Interviewer: The target is salivary secreted peptide from Aculeata, possibly a single domain of it: MRFRFSAFLLLCAVSLATQEVWECQEDVDDELIWEYVVRRPYRIGGYQEVEADYGPTNARITCIRINSLSDEDNGAAWVTAGGIGYNFVKLKFRSKYSQGLHYRVFVYGRPTPRGLWLF

The starting nanobody, numbered sequentially like the target, is: QVQLQESGGGLVQAGGSLRLSCAASGQNFIIQRMGWFRQAPGKEREFVALILAASGSTYYADSVQGRFTISRDNAETTVYLQMNSLKPEDTAVYYCAARALIRGRPGEPKSYWGQGTQVTVSS

The two are predicted to dock like this:
């Protein structure tokens, strides 16, 4: 299992952004187990928050990828519970002020023995 | 929606061979895994073989291990079941099954089943 976390320091002449990168485990039996789109149009005068929950499921989560689909309608996204190594994940998204949200989430997992036979 | 179409069933003498095919079709889907199940008259549907789409790993029921081979076309969403050394006990309707996601839709993978193809092994 490999987890990478990249951070950039913001200086007066140089912008730094903290970036979390969720890696897929290099396991030959990993499968895409959930795909989800978070979309909210902009709304003047505040922040928008969205929660997305997945599981429990018959798989161990090995990778979570969260792709921003819009420069304006992005903000922050983070895991609030579960995630890598668990059979569930809870995610929260928070918009920029007066902006919307537009993300695509991919979750990969290794099926448990019980989950392997589900059809 | 994902549709599965089996072909290749028929009547064969004991000791013979048969190759089943299953083609998956539809739009914007990602296959997680595909497999074969069978159901003989008066019996419950039973697992035969499966293949994981990403890794190509294969799994077999004990009753067919060493006689049957599941494989796939890397360029297509088609799986095959090569059945060798067939026995009368292999007589059944064979069903193709897939678990798949539809791109851009919330949710978990869903199960899709073919209509089945009859395999009859005469003694």
């Amino acid at each position: 299992m490999r987890f990478r976390f990249s951070a950039f320091l913001l200086l007066c002449a140089v912008s730094l952004a903290t970036q979390e990168v969720w890696e897929c485990q290099e396991d030959v039996d990993d499968e895409l187990i959930w795909e989800y789109v978070v979309r909210r149009p902009y709304r003047i005068g505040g922040y928008q928050e969205v929660e997305a929950d997945y599981g429990p499921t018959n798989a161990r989560i090995t990778c979570i990828r969260i792709n921003s689909l819009s420069d304006e309608d992005n903000g922050a996204a983070w895991v609030t519970a579960g995630g890598i190594g668990y059979n569930f994940v809870k995610l929260k998204f928070r918009s920029k002020y007066s902006q919307g949200l537009h993300y695509r989430v991919f979750v990969y997992g290794r099926p448990t023995p019980r989950g392997l036979w589900l059809f | 929606q994902v549709q599965l179409q089996e072909s290749g069933g028929g009547l064969v003498q004991a000791g013979g061979s048969l190759r089943l095919s299953c083609a998956a079709s539809g739009q914007n889907f990602i296959i997680q895994r595909m497999g074969w199940f069978r159901q003989a008259p008066g019996k419950e549907r039973e697992f035969v073989a499966l293949i994981l789409a990403a890794s190509g790993s294969t799994y077999y029921a004990d009753s067919v291990q060493g006689r049957f081979t599941i494989s796939r076309d890397n360029a297509e969403t088609t799986v095959y079941l090569q059945m060798n050394s067939l026995k009368p006990e292999d007589t059944a309707v064979y069903y193709c099954a897939a678990r798949a996601l539809i791109r851009g839709r919330p949710g978990e993978p869903k199960s899709y089943w073919g209509q089945g193809t009859q395999v009859t092994v005469s003694s």

Designer: All structures and binding outcomes here are computed predictions, with no measurements behind them.

Interviewer: For the first trial, describe the binding consequence of L50I+E108Q.

Designer: None, as predicted. Ile50 in the binder's CDR2 rests against target Trp117 and Phe119 just as leucine does, which is reasonable for two similarly sized hydrophobic side chains. In CDR3, Gln108 keeps the glutamate's contact with target Tyr54. Binder Arg33 and Arg99 lose some packing, and the starting design remains the baseline.

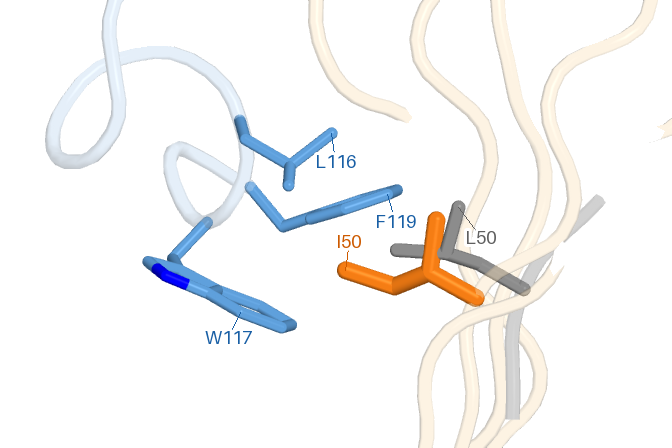
L50I beside target Leu116, Trp117 and Phe119, with the old side chain gray, the new one orange and target residues blue. Only one of the repeated predictions is pictured each time, with dashes for its possible hydrogen bonds; the discussion ignores those that don't recur across predictions.

Interviewer: Is Q32N+I102P expected to increase affinity for the target?

Designer: No; little change is expected. Asn32 in CDR1 is a shorter amide than glutamine, yet it still touches target Glu31 and hydrogen-bonds to the backbone of Leu32. In CDR3, Ile102 has no lasting contact and proline only grazes target Glu35, so there is probably little at stake there. Neither mutation is kept.

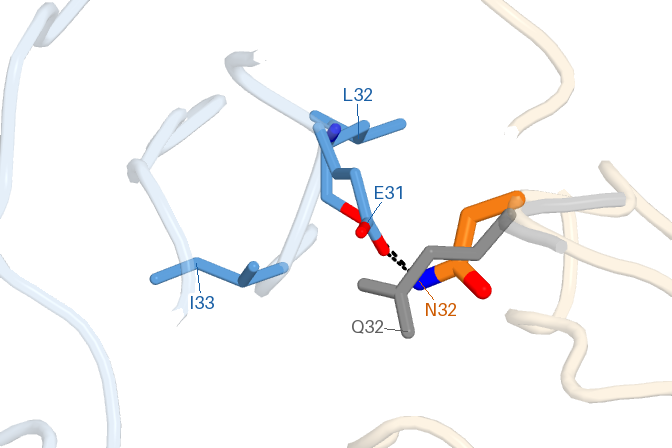
Q32N beside target Glu31, Leu32 and Ile33.

Interviewer: Sort L52R+E108Q into one of three bins: stronger binder, weaker binder, or no change.

Designer: Stronger binder, by prediction. Leu52 in CDR2 simply lies against target Asp29. Arginine forms salt bridges with target Asp29 and Glu31, bonds to the Asp29 backbone and reaches Pro111 and Leu116. Binder Gln108 leaves target Tyr54 for hydrogen bonds with Thr57 and the Pro56 backbone, while binder Tyr59 loses its bond to Asp29. A positive charge beside two acids is the likelier explanation, though neither mutation is tested alone. This becomes the baseline.

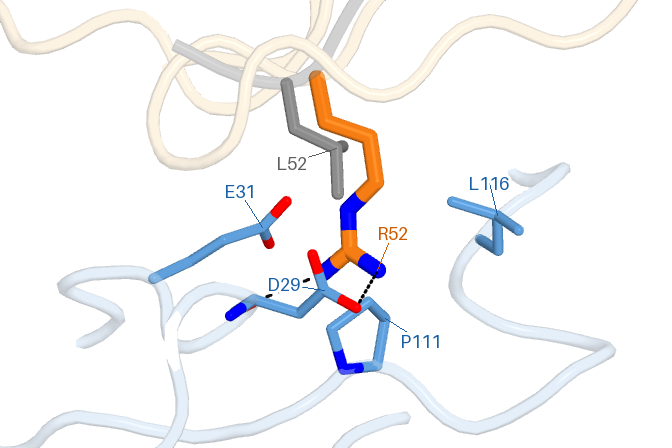
L52R among target Asp29, Glu31, Pro111 and Leu116.

Interviewer: How would G107S+Q108E+P109N change the interaction?

Designer: It would strengthen it greatly, the predictions say. In CDR3, Gly107 and Pro109 only brush the target. Ser107 now pairs backbone to backbone with target Glu35, and Asn109 bonds to the backbone of target Ile33. The restored Glu108 gives up the glutamine's bonds and has no stable partner. My inference is that the loop can now lie along the target's strand, perhaps helped by losing proline's rigid ring. All three mutations enter the baseline.

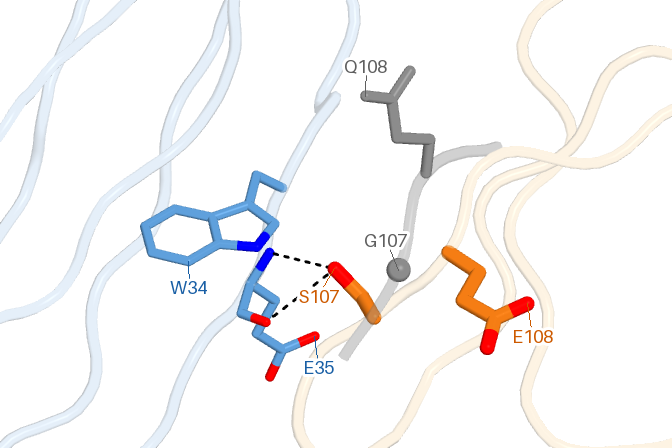
G107S+Q108E near target Trp34 and Glu35, with the old binder laid onto the new pose.

Interviewer: Does A54P+R99G+R103K improve binding?

Designer: No, it makes predicted binding worse. In CDR3, Arg103 has a salt bridge with target Glu35 that lysine fails to keep despite its charge. Arg99 leans on target Leu118, whereas glycine hardly reaches Phe119. In CDR2, Pro54 loses alanine's faint contact with target Val28 and Asp30. The binder shifts, and its Arg33 loses bonds to the backbone of target Gly115 and Leu116. The two replaced arginines may matter for their reach. The baseline stays.

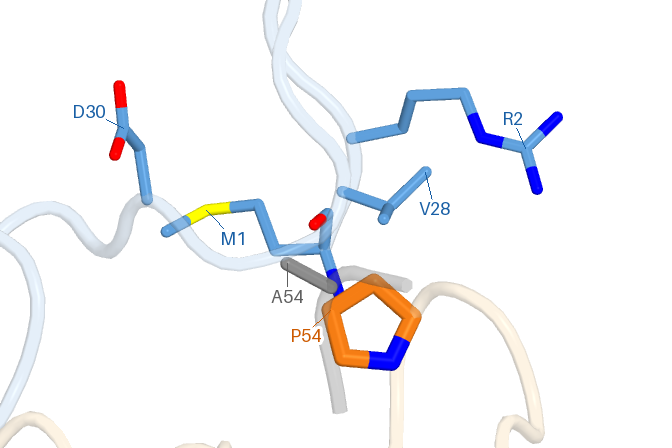
A54P with target Met1, Arg2, Val28 and Asp30.

Interviewer: Does the S55D+S57G+S111Q variant hold on to the target more tightly?

Designer: Seemingly not; its modelled grip loosens. Both CDR2 serines hydrogen-bond to target Asp29, and both bonds go: glycine has no hydroxyl, and aspartate brings negative charge to an acidic loop. In CDR3, Gln111 trades serine's contact with target Phe119 for packing against Trp117 and bonds to the backbone of Leu116 and Leu118. Those gains apparently don't compensate, as the pose moves and binder Arg33 changes partners. Nothing carries forward.

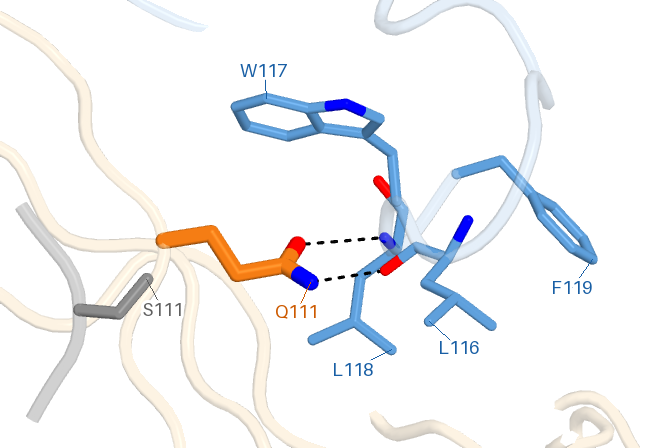
S111Q beside target Leu116, Trp117, Leu118 and Phe119.

Interviewer: Give me a verdict on the binding consequence of I30V+L101H+S107Y.

Designer: Decline, and a large predicted one. In the baseline, CDR3 Leu101 lies across target Leu32, Ile33 and Trp34, Ser107 pairs with target Glu35, and CDR1 Ile30 just grazes target Leu32. The variant can't be placed reliably, so its contacts are unknown. Polar histidine may suit that hydrophobic patch poorly, and tyrosine may crowd the strand pairing. The baseline is unchanged.

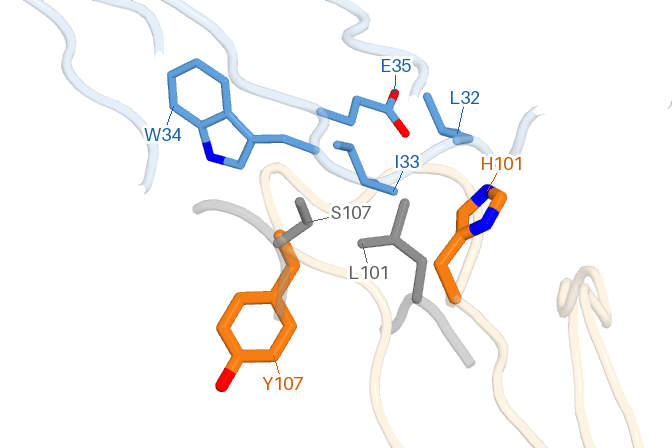
L101H+S107Y with target Leu32, Ile33, Trp34 and Glu35.

Interviewer: Is Q32N+A54G+P106K expected to increase affinity?

Designer: Yes, an increase is expected. The direct contacts hardly explain it: Asn32 keeps target Glu31 and Leu32, Gly54 still only skims the loop around target Val28, and CDR3 Lys106 sits against target Tyr36 as proline does. Elsewhere, binder Ser55 exchanges packing for a backbone hydrogen bond to target Asp29, and binder Arg33 and Arg99 gain target Phe119, the latter leaving Leu118. Extra flexibility may let the loops settle. All three join the baseline.

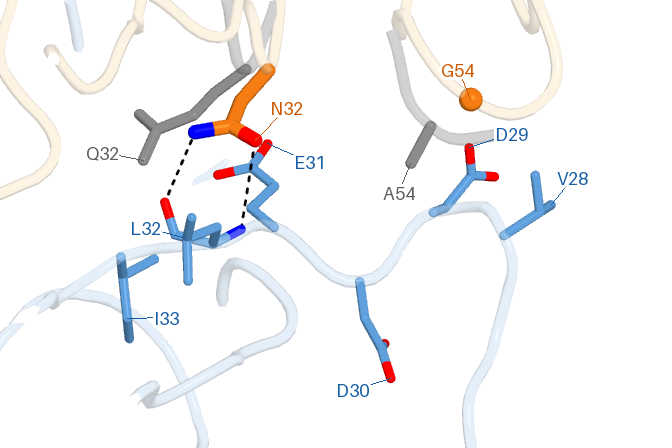
Q32N+A54G along target Val28 through Ile33.

Interviewer: Where does G54R+G104N belong: stronger binder, weaker binder, or no change?

Designer: Weaker binder, as computed. Arg54 gains a salt bridge with target Glu26, a bond to the Asp27 backbone and contact with Val28, but binder Ser55 loses its backbone bond to Asp29. In CDR3, the Gly104 backbone bonds to target Glu35 and Arg104, which asparagine scarcely touches. Either glycine may permit a backbone shape worth more than the added contacts. The baseline keeps both.

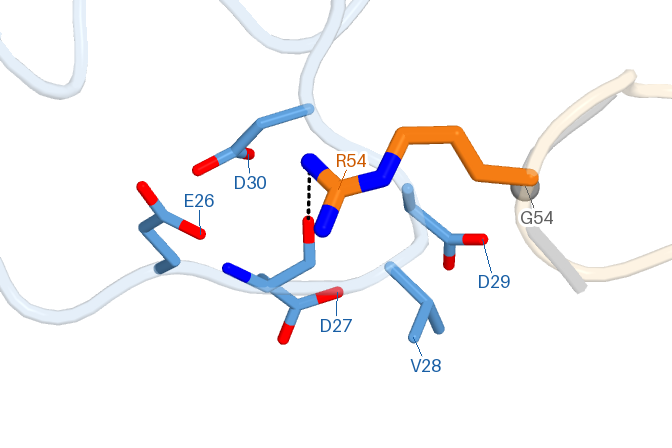
G54R beside target Glu26 through Asp30.

Interviewer: How would G54F+Y59R+S107L change the interaction?

Designer: It would weaken it sharply, by prediction. CDR2 Tyr59 covers target Leu116 and Trp117, whereas arginine only brushes Val28. Leu107 touches target Trp34 but loses the backbone pairing with Glu35. The binder moves, with Phe54 meeting target Tyr108 and binder Arg33 leaving target Gly115 and Leu116. Both bulky replacements at binder position 107 accompany large declines, which suggests limited room, though neither comes alone. The baseline stands.

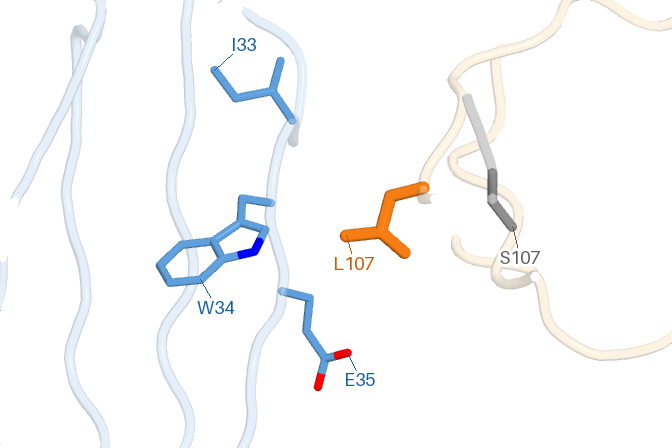
S107L near target Ile33, Trp34 and Glu35, with the old binder laid onto the new pose.

Interviewer: Does R33N+R99S+S111Y improve binding?

Designer: No, it makes modelled binding far worse. In the baseline, CDR1 Arg33 forms a salt bridge with target Glu31, bonds to the backbone of Gly115, Leu116 and Leu118, and lies against Pro111 and Phe119. Binder Arg99 and Ser111 also touch Phe119. The variant has no dependable pose to inspect. Short, neutral asparagine probably can't span those two target regions, although the other mutations may contribute. All three are dropped.

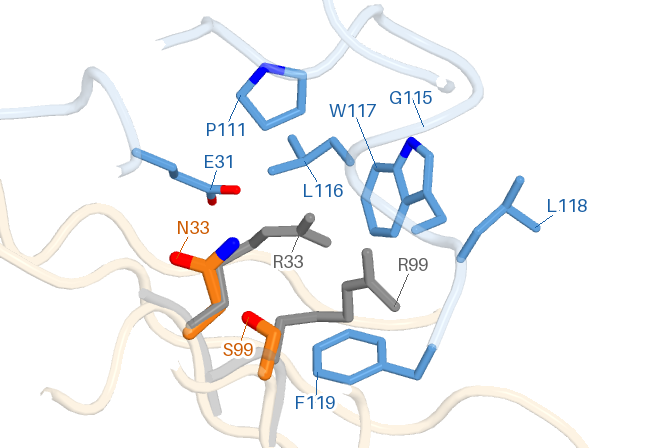
R33N+R99S with target Glu31, Pro111 and Gly115 through Phe119, the variant laid onto the earlier design's pose.

Interviewer: Does Y59L+K106V+N109S hold the target more tightly?

Designer: Seemingly not; its predicted grip loosens a great deal. Baseline Asn109 bonds to target Glu31 and pairs with the Ile33 backbone, Tyr59 covers target Leu116 and Trp117, and Lys106 meets target Tyr36. Where this variant sits is uncertain, so I can only suggest that serine falls short of Glu31 or that leucine replaces the aromatic ring poorly. The baseline remains.

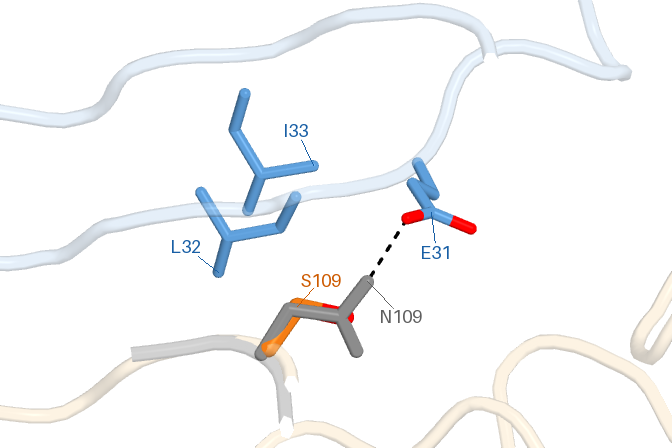
N109S beside target Glu31, Leu32 and Ile33.

Interviewer: What is the binding consequence of G54S+R105S?

Designer: Decline, predicted to be steep. CDR3 Arg105 rests on target Val37 and pairs with its backbone, while neither new serine keeps a lasting contact. Binder Arg33 also loses contacts with target Glu31, Gly115 and Leu116. Serine could make the same backbone bond in principle, so arginine's side chain may help position the loop, but losing Gly54 could matter too. Neither mutation is kept.

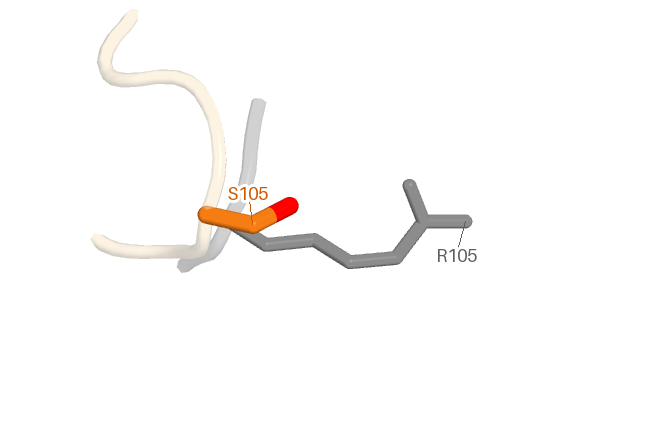
R105S with the old binder laid onto the new pose and no target residue close enough to draw.

Interviewer: Is G54R+R99D+N109D expected to increase affinity?

Designer: No; a large decrease is expected. Asp109 retains the backbone pairing with target Ile33, but replaces a hydrogen bond to Glu31 with a nearby like charge, which probably repels. Asp99 touches target Trp117 in place of Phe119, and Arg54 reaches target Asp30. Binder Arg33 loses its bonds to target Gly115 and Leu116 as the packing there rearranges. The baseline holds.

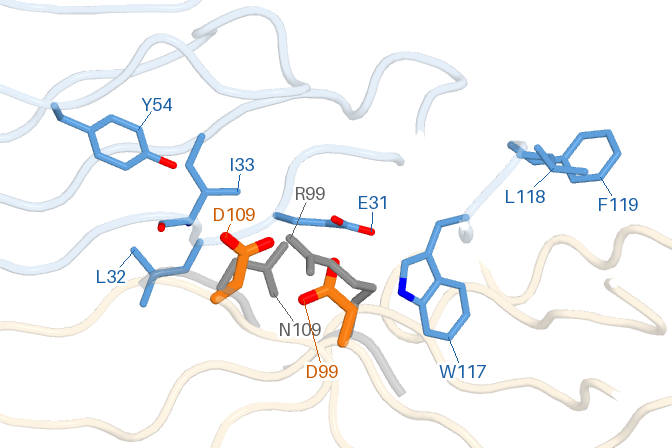
R99D+N109D with target Glu31 through Ile33, Tyr54 and Trp117 through Phe119.

Interviewer: Sort K106P+N109P: stronger binder, weaker binder, or no change?

Designer: Weaker binder, in the prediction. Both mutations restore starting prolines. Pro106 still touches target Tyr36 and Pro109 still touches target Ile33, but the bond to Glu31 and the backbone pairing with Ile33 vanish. Binder Arg105 also loses its pairing with target Val37. Proline lacks a backbone NH and restricts the chain, which plausibly hinders lying along a strand. The baseline is retained.

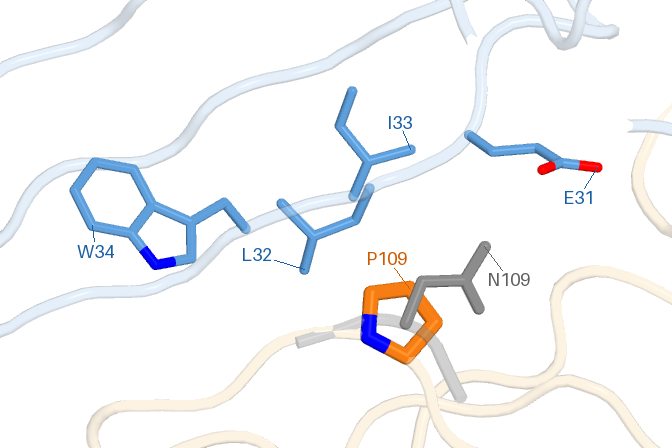
N109P beside target Glu31, Leu32, Ile33 and Trp34.

Interviewer: Which design comes out best overall?

Designer: The one carrying Q32N+L52R+A54G+P106K+G107S+P109N, with position 108 back at glutamate. It is predicted to bind far better than the start, with a confidently modelled interface. Its sequence is: QVQLQESGGGLVQAGGSLRLSCAASGQNFIINRMGWFRQAPGKEREFVALIRAGSGSTYYADSVQGRFTISRDNAETTVYLQMNSLKPEDTAVYYCAARALIRGRKSENKSYWGQGTQVTVSS

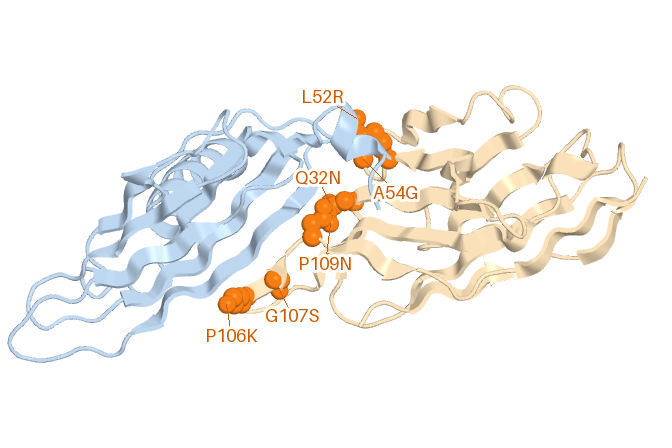
The whole final complex, with the target pale blue, the binder pale orange and side chains that differ from the start as orange spheres.

Interviewer: What does this target want from a binder?

Designer: The predictions favor positive charge and hydrogen-bond donors facing target Asp29 and Glu31: long arginines at binder positions 33 and 52, a serine at 55 and an amide at 32. They also favor a hydrophobic surface around target Leu116, Trp117 and Phe119, supplied by binder Phe37, Phe47, Leu50, Tyr59 and Trp113, with Ala97, Arg99 and Ser111 alongside.

Along the target strand from Glu31 to Val37, they favor a CDR3 that pairs backbone to backbone, with hydrophobic Leu101, Arg103 reaching target Glu35, flexible Gly104, long Arg105, small Ser107 and neutral, polar Asn109.

They disfavor acids at binder positions 55, 99 and 109, bulk at 107, prolines at 106 and 109, and shortened arginines at 33, 99, 103 and 105. Every variant replacing Gly54 also has weaker predicted binding. Since the mutations always come in groups, each single-position preference remains an inference.